User: The target is an AraC effector-binding domain-containing protein from a Chloroflexota bacterium.

Target sequence: MVKGLKGHLMENFEVKIVTLEALKAASFYGFGETPEMDAHNAAKAWLEKHSLIKPNGYRNFGFNNPNPSAGSPNYGYEVWIVPSKGLPEDHGAKEIEFPGGLYAVAYCPSLDVIGQTWQKLVAWRDSSKYERAPHQWLEELYAPWEFSTDRFDLYLPIK

Starting minibinder: MDDRLRRLYLLKSYITALAQPYDDDDSDDPELRAIYDEAEADLYATFEEVDDFEEAREAAQAIYERFDELLEEYRERR

This is the structural model for those sequences.
């Protein structure tokens, strides 16, 4: 895991500055011991129902809500599905509107290095002209229609 | 449910929560960084050492409890 990966950190760390546009998403939520699994399974069932599982058919953003904390063995995870052609009429899911915002974005090639990738991204922002901002951080799943990947774009809010 | 995948997501969420920008006095402070680094290292070690999901979750909670204690002590001195 991390101990065996010290020499395998990404050789070049690139940060992209991205303005995420306002979006409407179908929202799926898990709370408990396995909230990510619950949220992703609900999203997958919904995507199947609407025939959206195809290359470039949708984006998948996720975040802890709430974060795990001491003394609270249960935590939450929220998944936003953004279909490339917009939400289907009468889609039957909880709908959210997110105003977007400015982000510093870095690619995370595996869950093994997600902590290091976030730390590098935060360090990058702290040494840059950008400041921390209060809007929601996000994990965007890379090629989410494949269901076999744990690769992400990590979105750090900046201003 | 696949216990390996459950443990992987557990690790990811705990690590990600630690990696978020902390709202503290000095992000460059080596003492503060060491507190975060210890918790992160312990979480990764738990994943490598503990195969059972419930045991891993209990260990992760204990790590967070220790992390919170260290962070509280740090903030009281600052």
């Amino acid at each position: 895991m991390v101990k065996g990966l010290k020499g395998h950190l990404m050789e070049n760390f690139e940060v992209k500055i991205v303005t995420l546009e306002a979006l409407k998403a179908a929202s799926f939520y898990g709370f408990g011991e396995t909230p990510e699994m619950d949220a992703h399974n609900a999203a997958k069932a919904w995507l199947e129902k609407h025939s959206l599982i195809k290359p470039n058919g949708y984006r998948n953003f996720g975040f802890n809500n709430p974060n795990p904390s001491a003394g609270s063995p249960n935590y939450g995870y929220e998944v936003w599905i953004v279909p490339s052609k917009g939400l289907p009429e009468d889609h039957g899911a909880k709908e959210i509107e997110f105003p977007g915002g400015l982000y510093a974005v870095a690619y995370c090639p595996s869950l093994d290095v997600i902590g290091q990738t976030w730390q590098k991204l935060v360090a990058w922002r702290d040494s840059s002209k950008y400041e921390r901002a209060p809007h929601q951080w996000l994990e965007e799943l890379y090629a989410p229609w494949e269901f076999s990947t744990d690769r992400f774009d990590l979105y750090l809010p900046i201003k | 449910m696949d216990d390996r995948l459950r443990r992987l997501y557990l690790l990811k969420s705990y690590i990600t929560a630690l990696a978020q920008p902390y709202d503290d006095d000095d992000s460059d402070d080596p003492e503060l960084r060491a507190i975060y680094d210890e918790a992160e290292a312990d979480l990764y070690a738990t994943f490598e050492e503990v195969d059972d999901f419930e045991e891993a979750r209990e260990a992760a909670q204990a790590i967070y409890e220790r992390f919170d204690e260290l962070l509280e002590e740090y903030r009281e001195r600052r």

The structures and binding effects are all predictions and may be mistaken.

Does F53H with R57L strengthen binding to the target?

Model: No, predicted binding gets weaker. Binder F53 rests against target E33 and T34, which histidine only grazes. Binder L57 still meets target E33 and P73 but lacks arginine's salt bridge to E33. Either loss could matter.

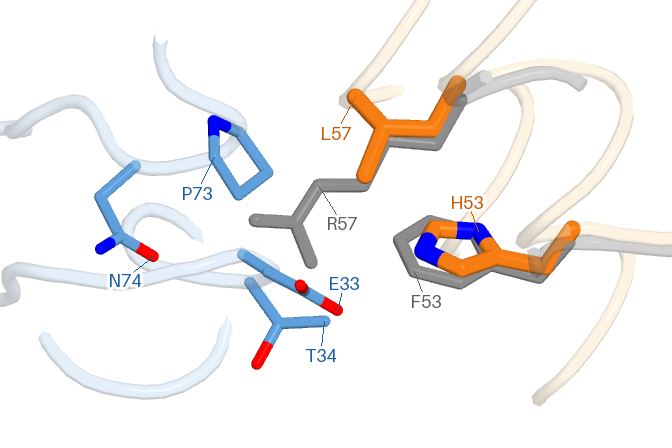
F53H and R57L beside target E33, T34 and P73, with old side chains gray, new ones orange and target residues blue. Here and below, any dashes link polar atoms that lie close in one sampled model; some don't hold up in repeat predictions, and the text doesn't count them.

User: Give a verdict on L8R with R57L: tighter, looser or the same?

Model: Tighter, by prediction, and this mutant becomes the baseline. Binder R8 keeps leucine's contact with target L111 and adds a salt bridge to D150. That may outweigh the bridge lost through R57L, though neither mutation is isolated.

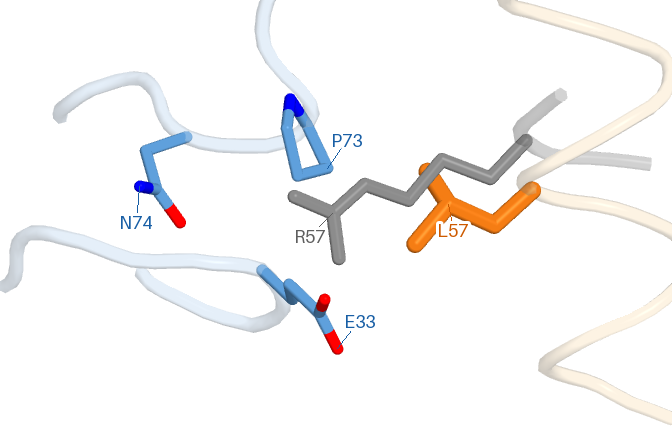
R57L beside target E33, P73 and N74.

User: Does the Q61V mutant bind less well than the baseline?

Model: Yes, less well in the model. Binder Q61, in helix 3, hydrogen-bonds to the target's loop backbone at S69, G71 and S72. Valine touches target P73, but its short nonpolar side chain cannot make those bonds, which probably explains the drop.

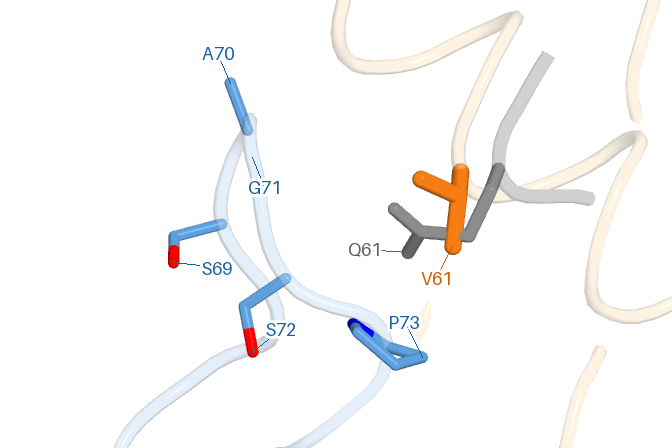
Q61V with the target loop from S69 to P73.

User: Is the effect of M1F with Y14W on affinity positive, negative or null?

Model: Negative, as computed. Binder position 1 still touches target M37, and position 14 still lies against target P68 and Y75. Nearby, binder K12 loses a salt bridge to target E36, and binder S13 a hydrogen bond to target Y75. The added bulk may disturb helix 1, but neither mutation can be singled out.

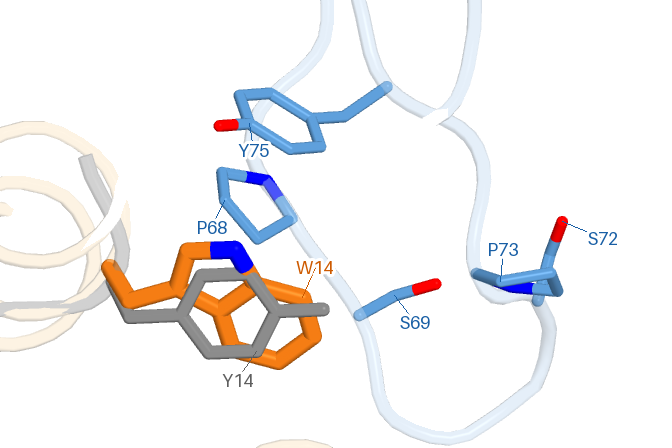
Y14W near target P68, P73 and Y75.

User: After Y14F, does the binder bind more or less avidly?

Model: Far less avidly, the prediction suggests. The ring still meets target P68 and Y75, but hydrogen bonds from binder S13 to target Y75 and binder R33 to target Q119 disappear. The tyrosine hydroxyl seems important, although the contacts at position 14 do not show why.

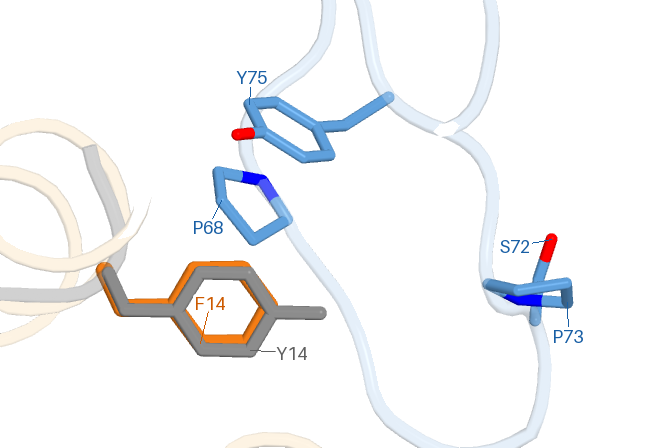
Y14F near target P68, S72, P73 and Y75.

User: What is the expected outcome of Y14E with Y22L?

Model: Binding is likely to be greatly impaired. Binder Y14 gives up the ring that lies against target P68 and Y75, while binder Y22 has no stable contact to lose. The mutant cannot be placed reliably on the target, so its new contacts are unknown.

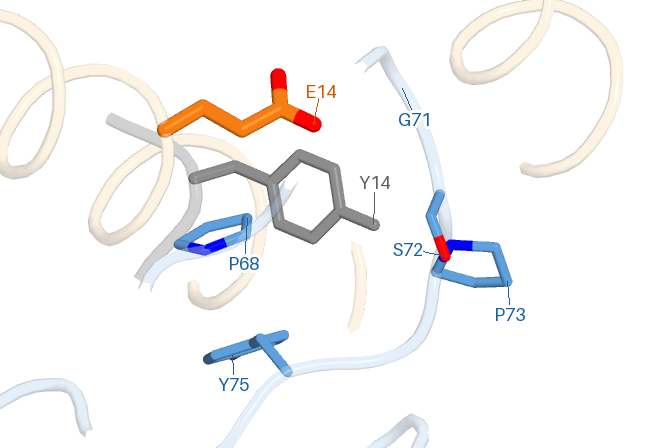
Y14E with target P68, P73 and Y75.

User: Does R6W strengthen binding?

Model: No, predicted binding stays about the same, so the baseline keeps R6. In helix 1, this arginine touches target T34 and M37, whereas tryptophan meets E36, M37 and H40. Binder Y9 loses contact with target M37 and T149, while binder R8 gains a salt bridge to target D112. The gains and losses may cancel.

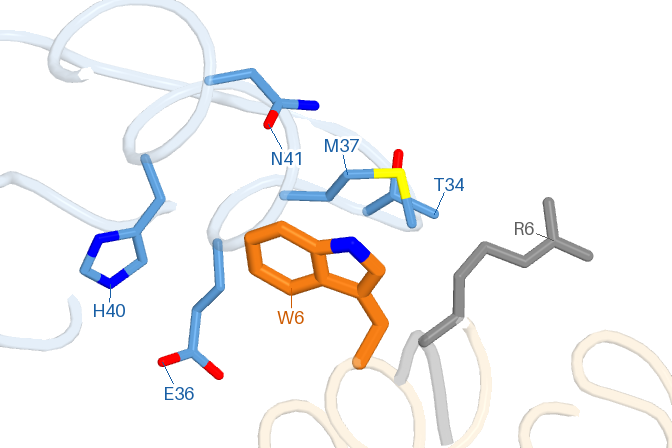
R6W among target T34, E36, M37 and H40.

User: Is binding tighter, looser or the same with T16L?

Model: Much looser, in the model. Binder T16, in helix 1, nestles against target W118 and W137 and hydrogen-bonds to E139. Leucine keeps only the W118 contact. Despite the aromatic neighbors, this spot appears to suit a small side chain with a hydroxyl.

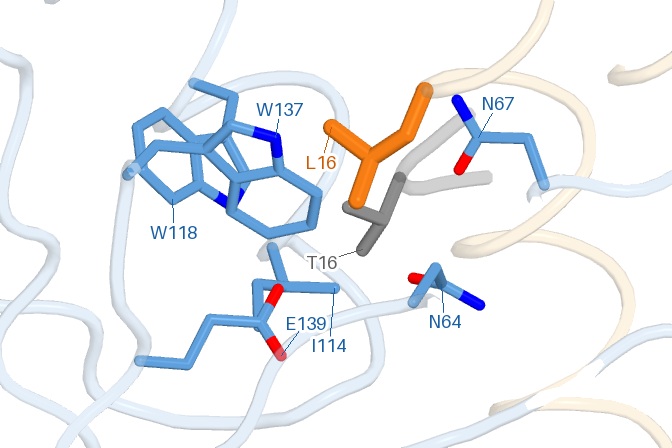
T16L among target W118, W137 and E139.

User: Does the Y64F mutant bind less well than the baseline?

Model: No, it is predicted to bind better, and Y64F joins L8R and R57L in the baseline. From helix 3, either ring lies against target P68, S69 and A70. The unchanged contacts do not explain the gain; perhaps a ring without a hydroxyl is easier to bury there.

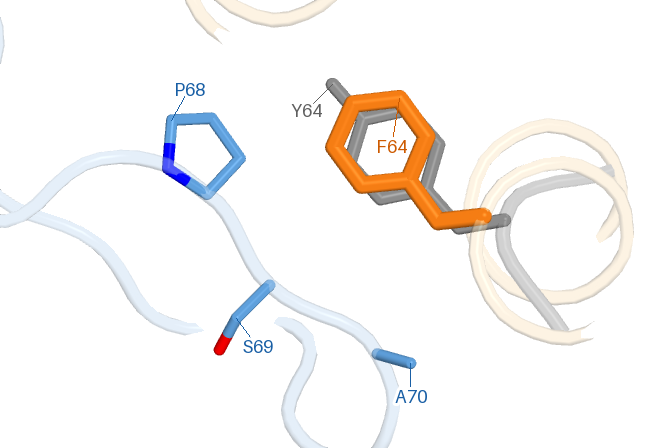
Y64F beside target P68, S69 and A70.

User: Is the effect of Y9F with K12M positive, negative or null?

Model: Strongly negative for predicted affinity. Binder K12, in helix 1, forms salt bridges with target E36 and E139. Methionine keeps contact with target L111 and I114 but loses F152 and the bridges. Binder F9 retains target E36 and M37 while losing H40 and T149. The missing charge is a plausible cause, but this pair cannot establish it.

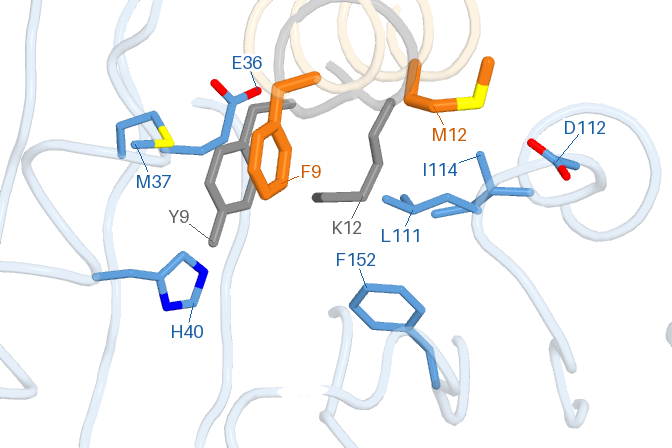
Y9F and K12M with target E36, M37, H40, L111, I114 and F152.

User: After D24L, is binding more or less avid?

Model: Less avid, it seems from the model. Binder D24, in helix 1, only brushes target R132, and leucine finds no lasting partner. The effect may be indirect, since the salt bridge from binder K12 to target E36 is among the contacts lost elsewhere.

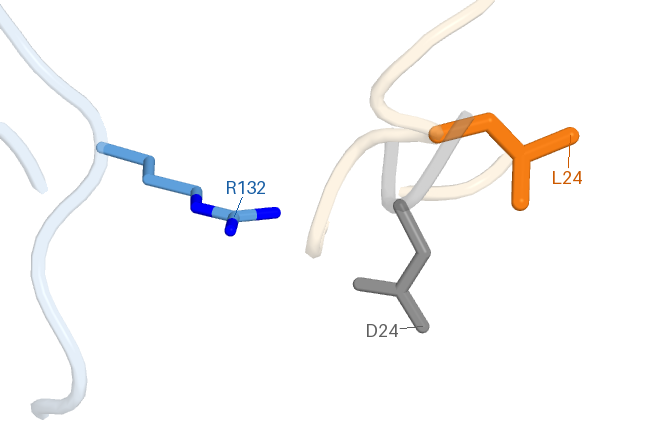
D24L near target R132.

User: What is the expected outcome of K12M alone?

Model: Likely far weaker binding than the baseline. Methionine fits against target Y77, L111, I114, E139 and F152, yet cannot form lysine's salt bridges to E36 and E139. This mutation suffices for a large loss, suggesting that those acidic residues need a positive partner.

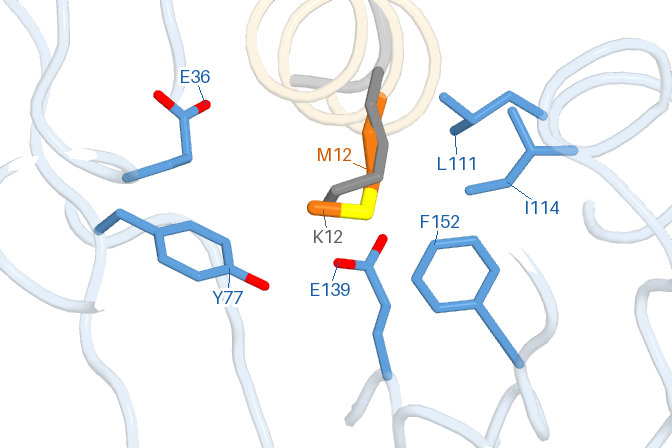
K12M among target E36, Y77, L111, I114, E139 and F152.

User: Does F53H alone strengthen binding?

Model: No, computed binding gets weaker. Binder F53, in helix 3, leans on target T34, which the smaller, more polar histidine hardly reaches. Poorer packing is the likely cause, and may also contribute when F53H accompanies R57L in the first mutant.

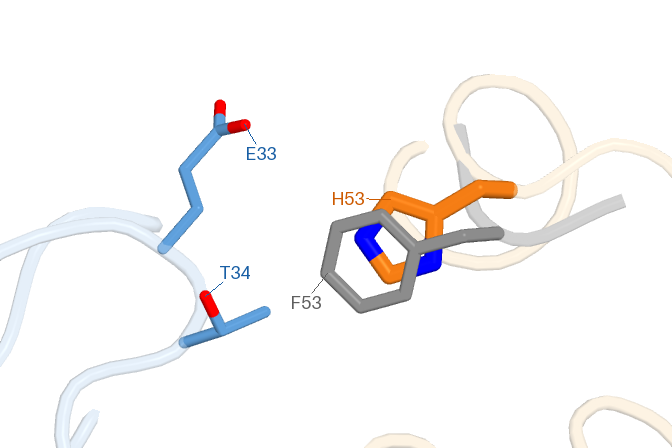
F53H beside target E33 and T34.

User: What is the verdict on D37Q with F64L: tighter, looser or the same?

Model: Looser, by prediction. Binder position 37, in helix 2, only skims target Q119 either way, and binder L64 still meets target P68, S69 and A70. However, binder Y14 loses contact with target Y75, and binder L57 with target P73. Removing the ring may loosen the fit around this loop, but D37Q could contribute too.

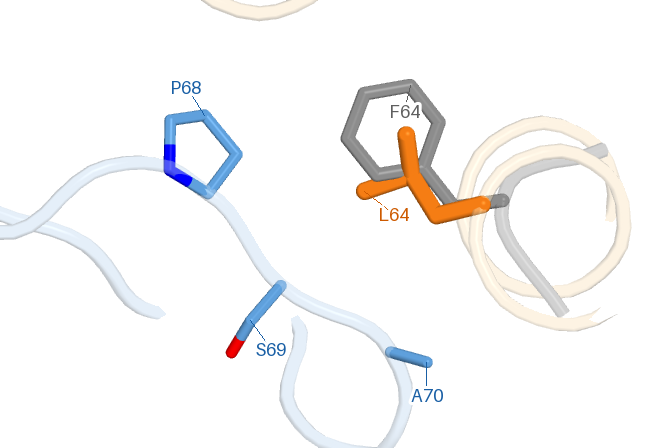
F64L beside target P68, S69 and A70.

User: Does the mutant with Y9F and Y22R bind less well than the baseline?

Model: No, it binds better in the model, and both mutations enter the baseline. Here binder F9 keeps tyrosine's contacts with target E36, M37, H40 and T149. Binder Y22 touches target Q119 and V122, while arginine gives up V122 and adds a hydrogen bond to Q119. Elsewhere, binder D26 gains a salt bridge to target R132, and binder T16 loses contact with target W118 and W137. The new polar contacts may help, but neither mutation can take sole credit.

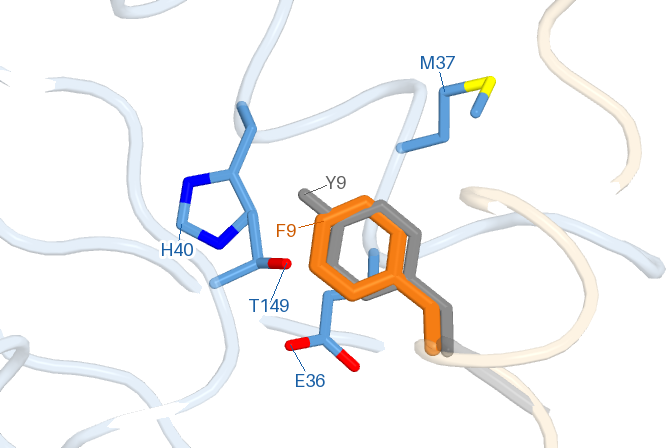
Y9F among target E36, M37, H40 and T149.

User: Is the effect of L5Q on affinity positive, negative or null?

Model: Negative, as predicted. Binder L5, early in helix 1, sits against target M37 and T149, whereas glutamine only grazes T149. Hydrogen bonds from binder T16 to target E139 and binder R22 to target Q119 also vanish. A hydrophobic side chain here probably helps seat the helix.

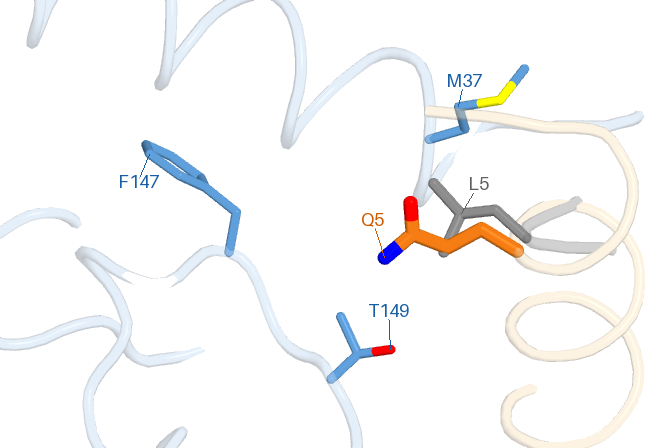
L5Q near target M37, F147 and T149.

User: After D2V with R6K, does the binder bind more or less avidly?

Model: Apparently neither; predicted binding looks unchanged, and the baseline stays. Binder V2, in the opening loop, makes fuller contact with target M37 than aspartate does. Binder K6 preserves arginine's charge and its contacts with target T34 and M37.

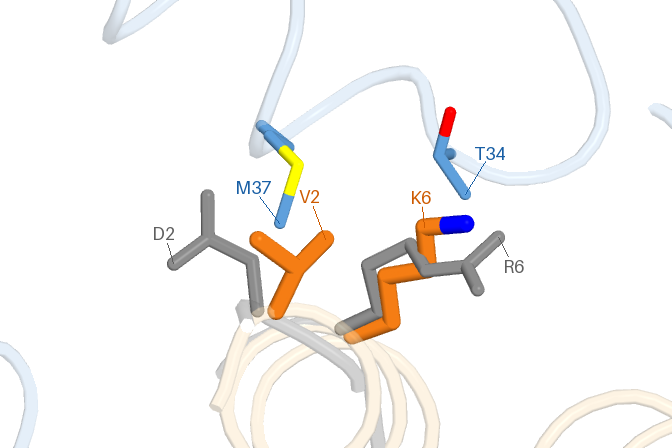
D2V and R6K beside target T34 and M37.

User: Which design is best overall?

Model: The one carrying L8R, Y9F, Y22R, R57L and Y64F, which is predicted to bind far better than the start.

Final sequence: MDDRLRRRFLLKSYITALAQPRDDDDSDDPELRAIYDEAEADLYATFEEVDDFEEALEAAQAIFERFDELLEEYRERR

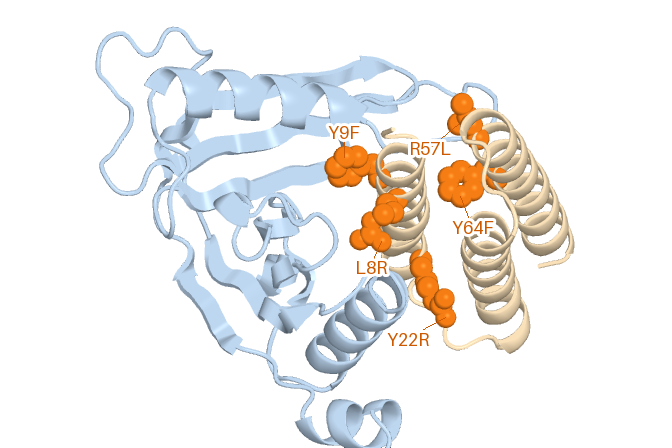
The final complex, with the target pale blue, the binder pale orange and side chains that differ from the start as orange spheres.

User: What does this target want from a binder?

Model: The predictions favor an interface carried largely by helix 1, with charges matched to the target's. Binder K12 pairs with target E36 and E139, binder R8 with target D150, and binder D23 with target R125 and R132. Small hydroxyl side chains fit among these: binder S13 hydrogen-bonds to target E36, N64 and Y75, and binder T16 to target E139. Hydrophobic binder L5 and F9 cover target M37 and T149, binder Y14 lies against target P68 and Y75, and binder R22 reaches target Q119.

On helix 3, they favor phenylalanine at 53 against target T34, glutamine at 61 to bond with the target's loop backbone, and phenylalanine at 64 against target P68 to A70. Binder R8, F9, R22 and L57 are supported only as parts of paired mutations, and binder position 6 appears tolerant.

Above all, the predictions argue against removing the binder's charge at 12, replacing its tyrosine at 14, even with phenylalanine, or putting leucine at 16. They also disfavor the more polar L5Q and F53H, and the more hydrophobic D24L and Q61V. They favor nonpolar packing that leaves the central salt bridges and hydrogen bonds intact.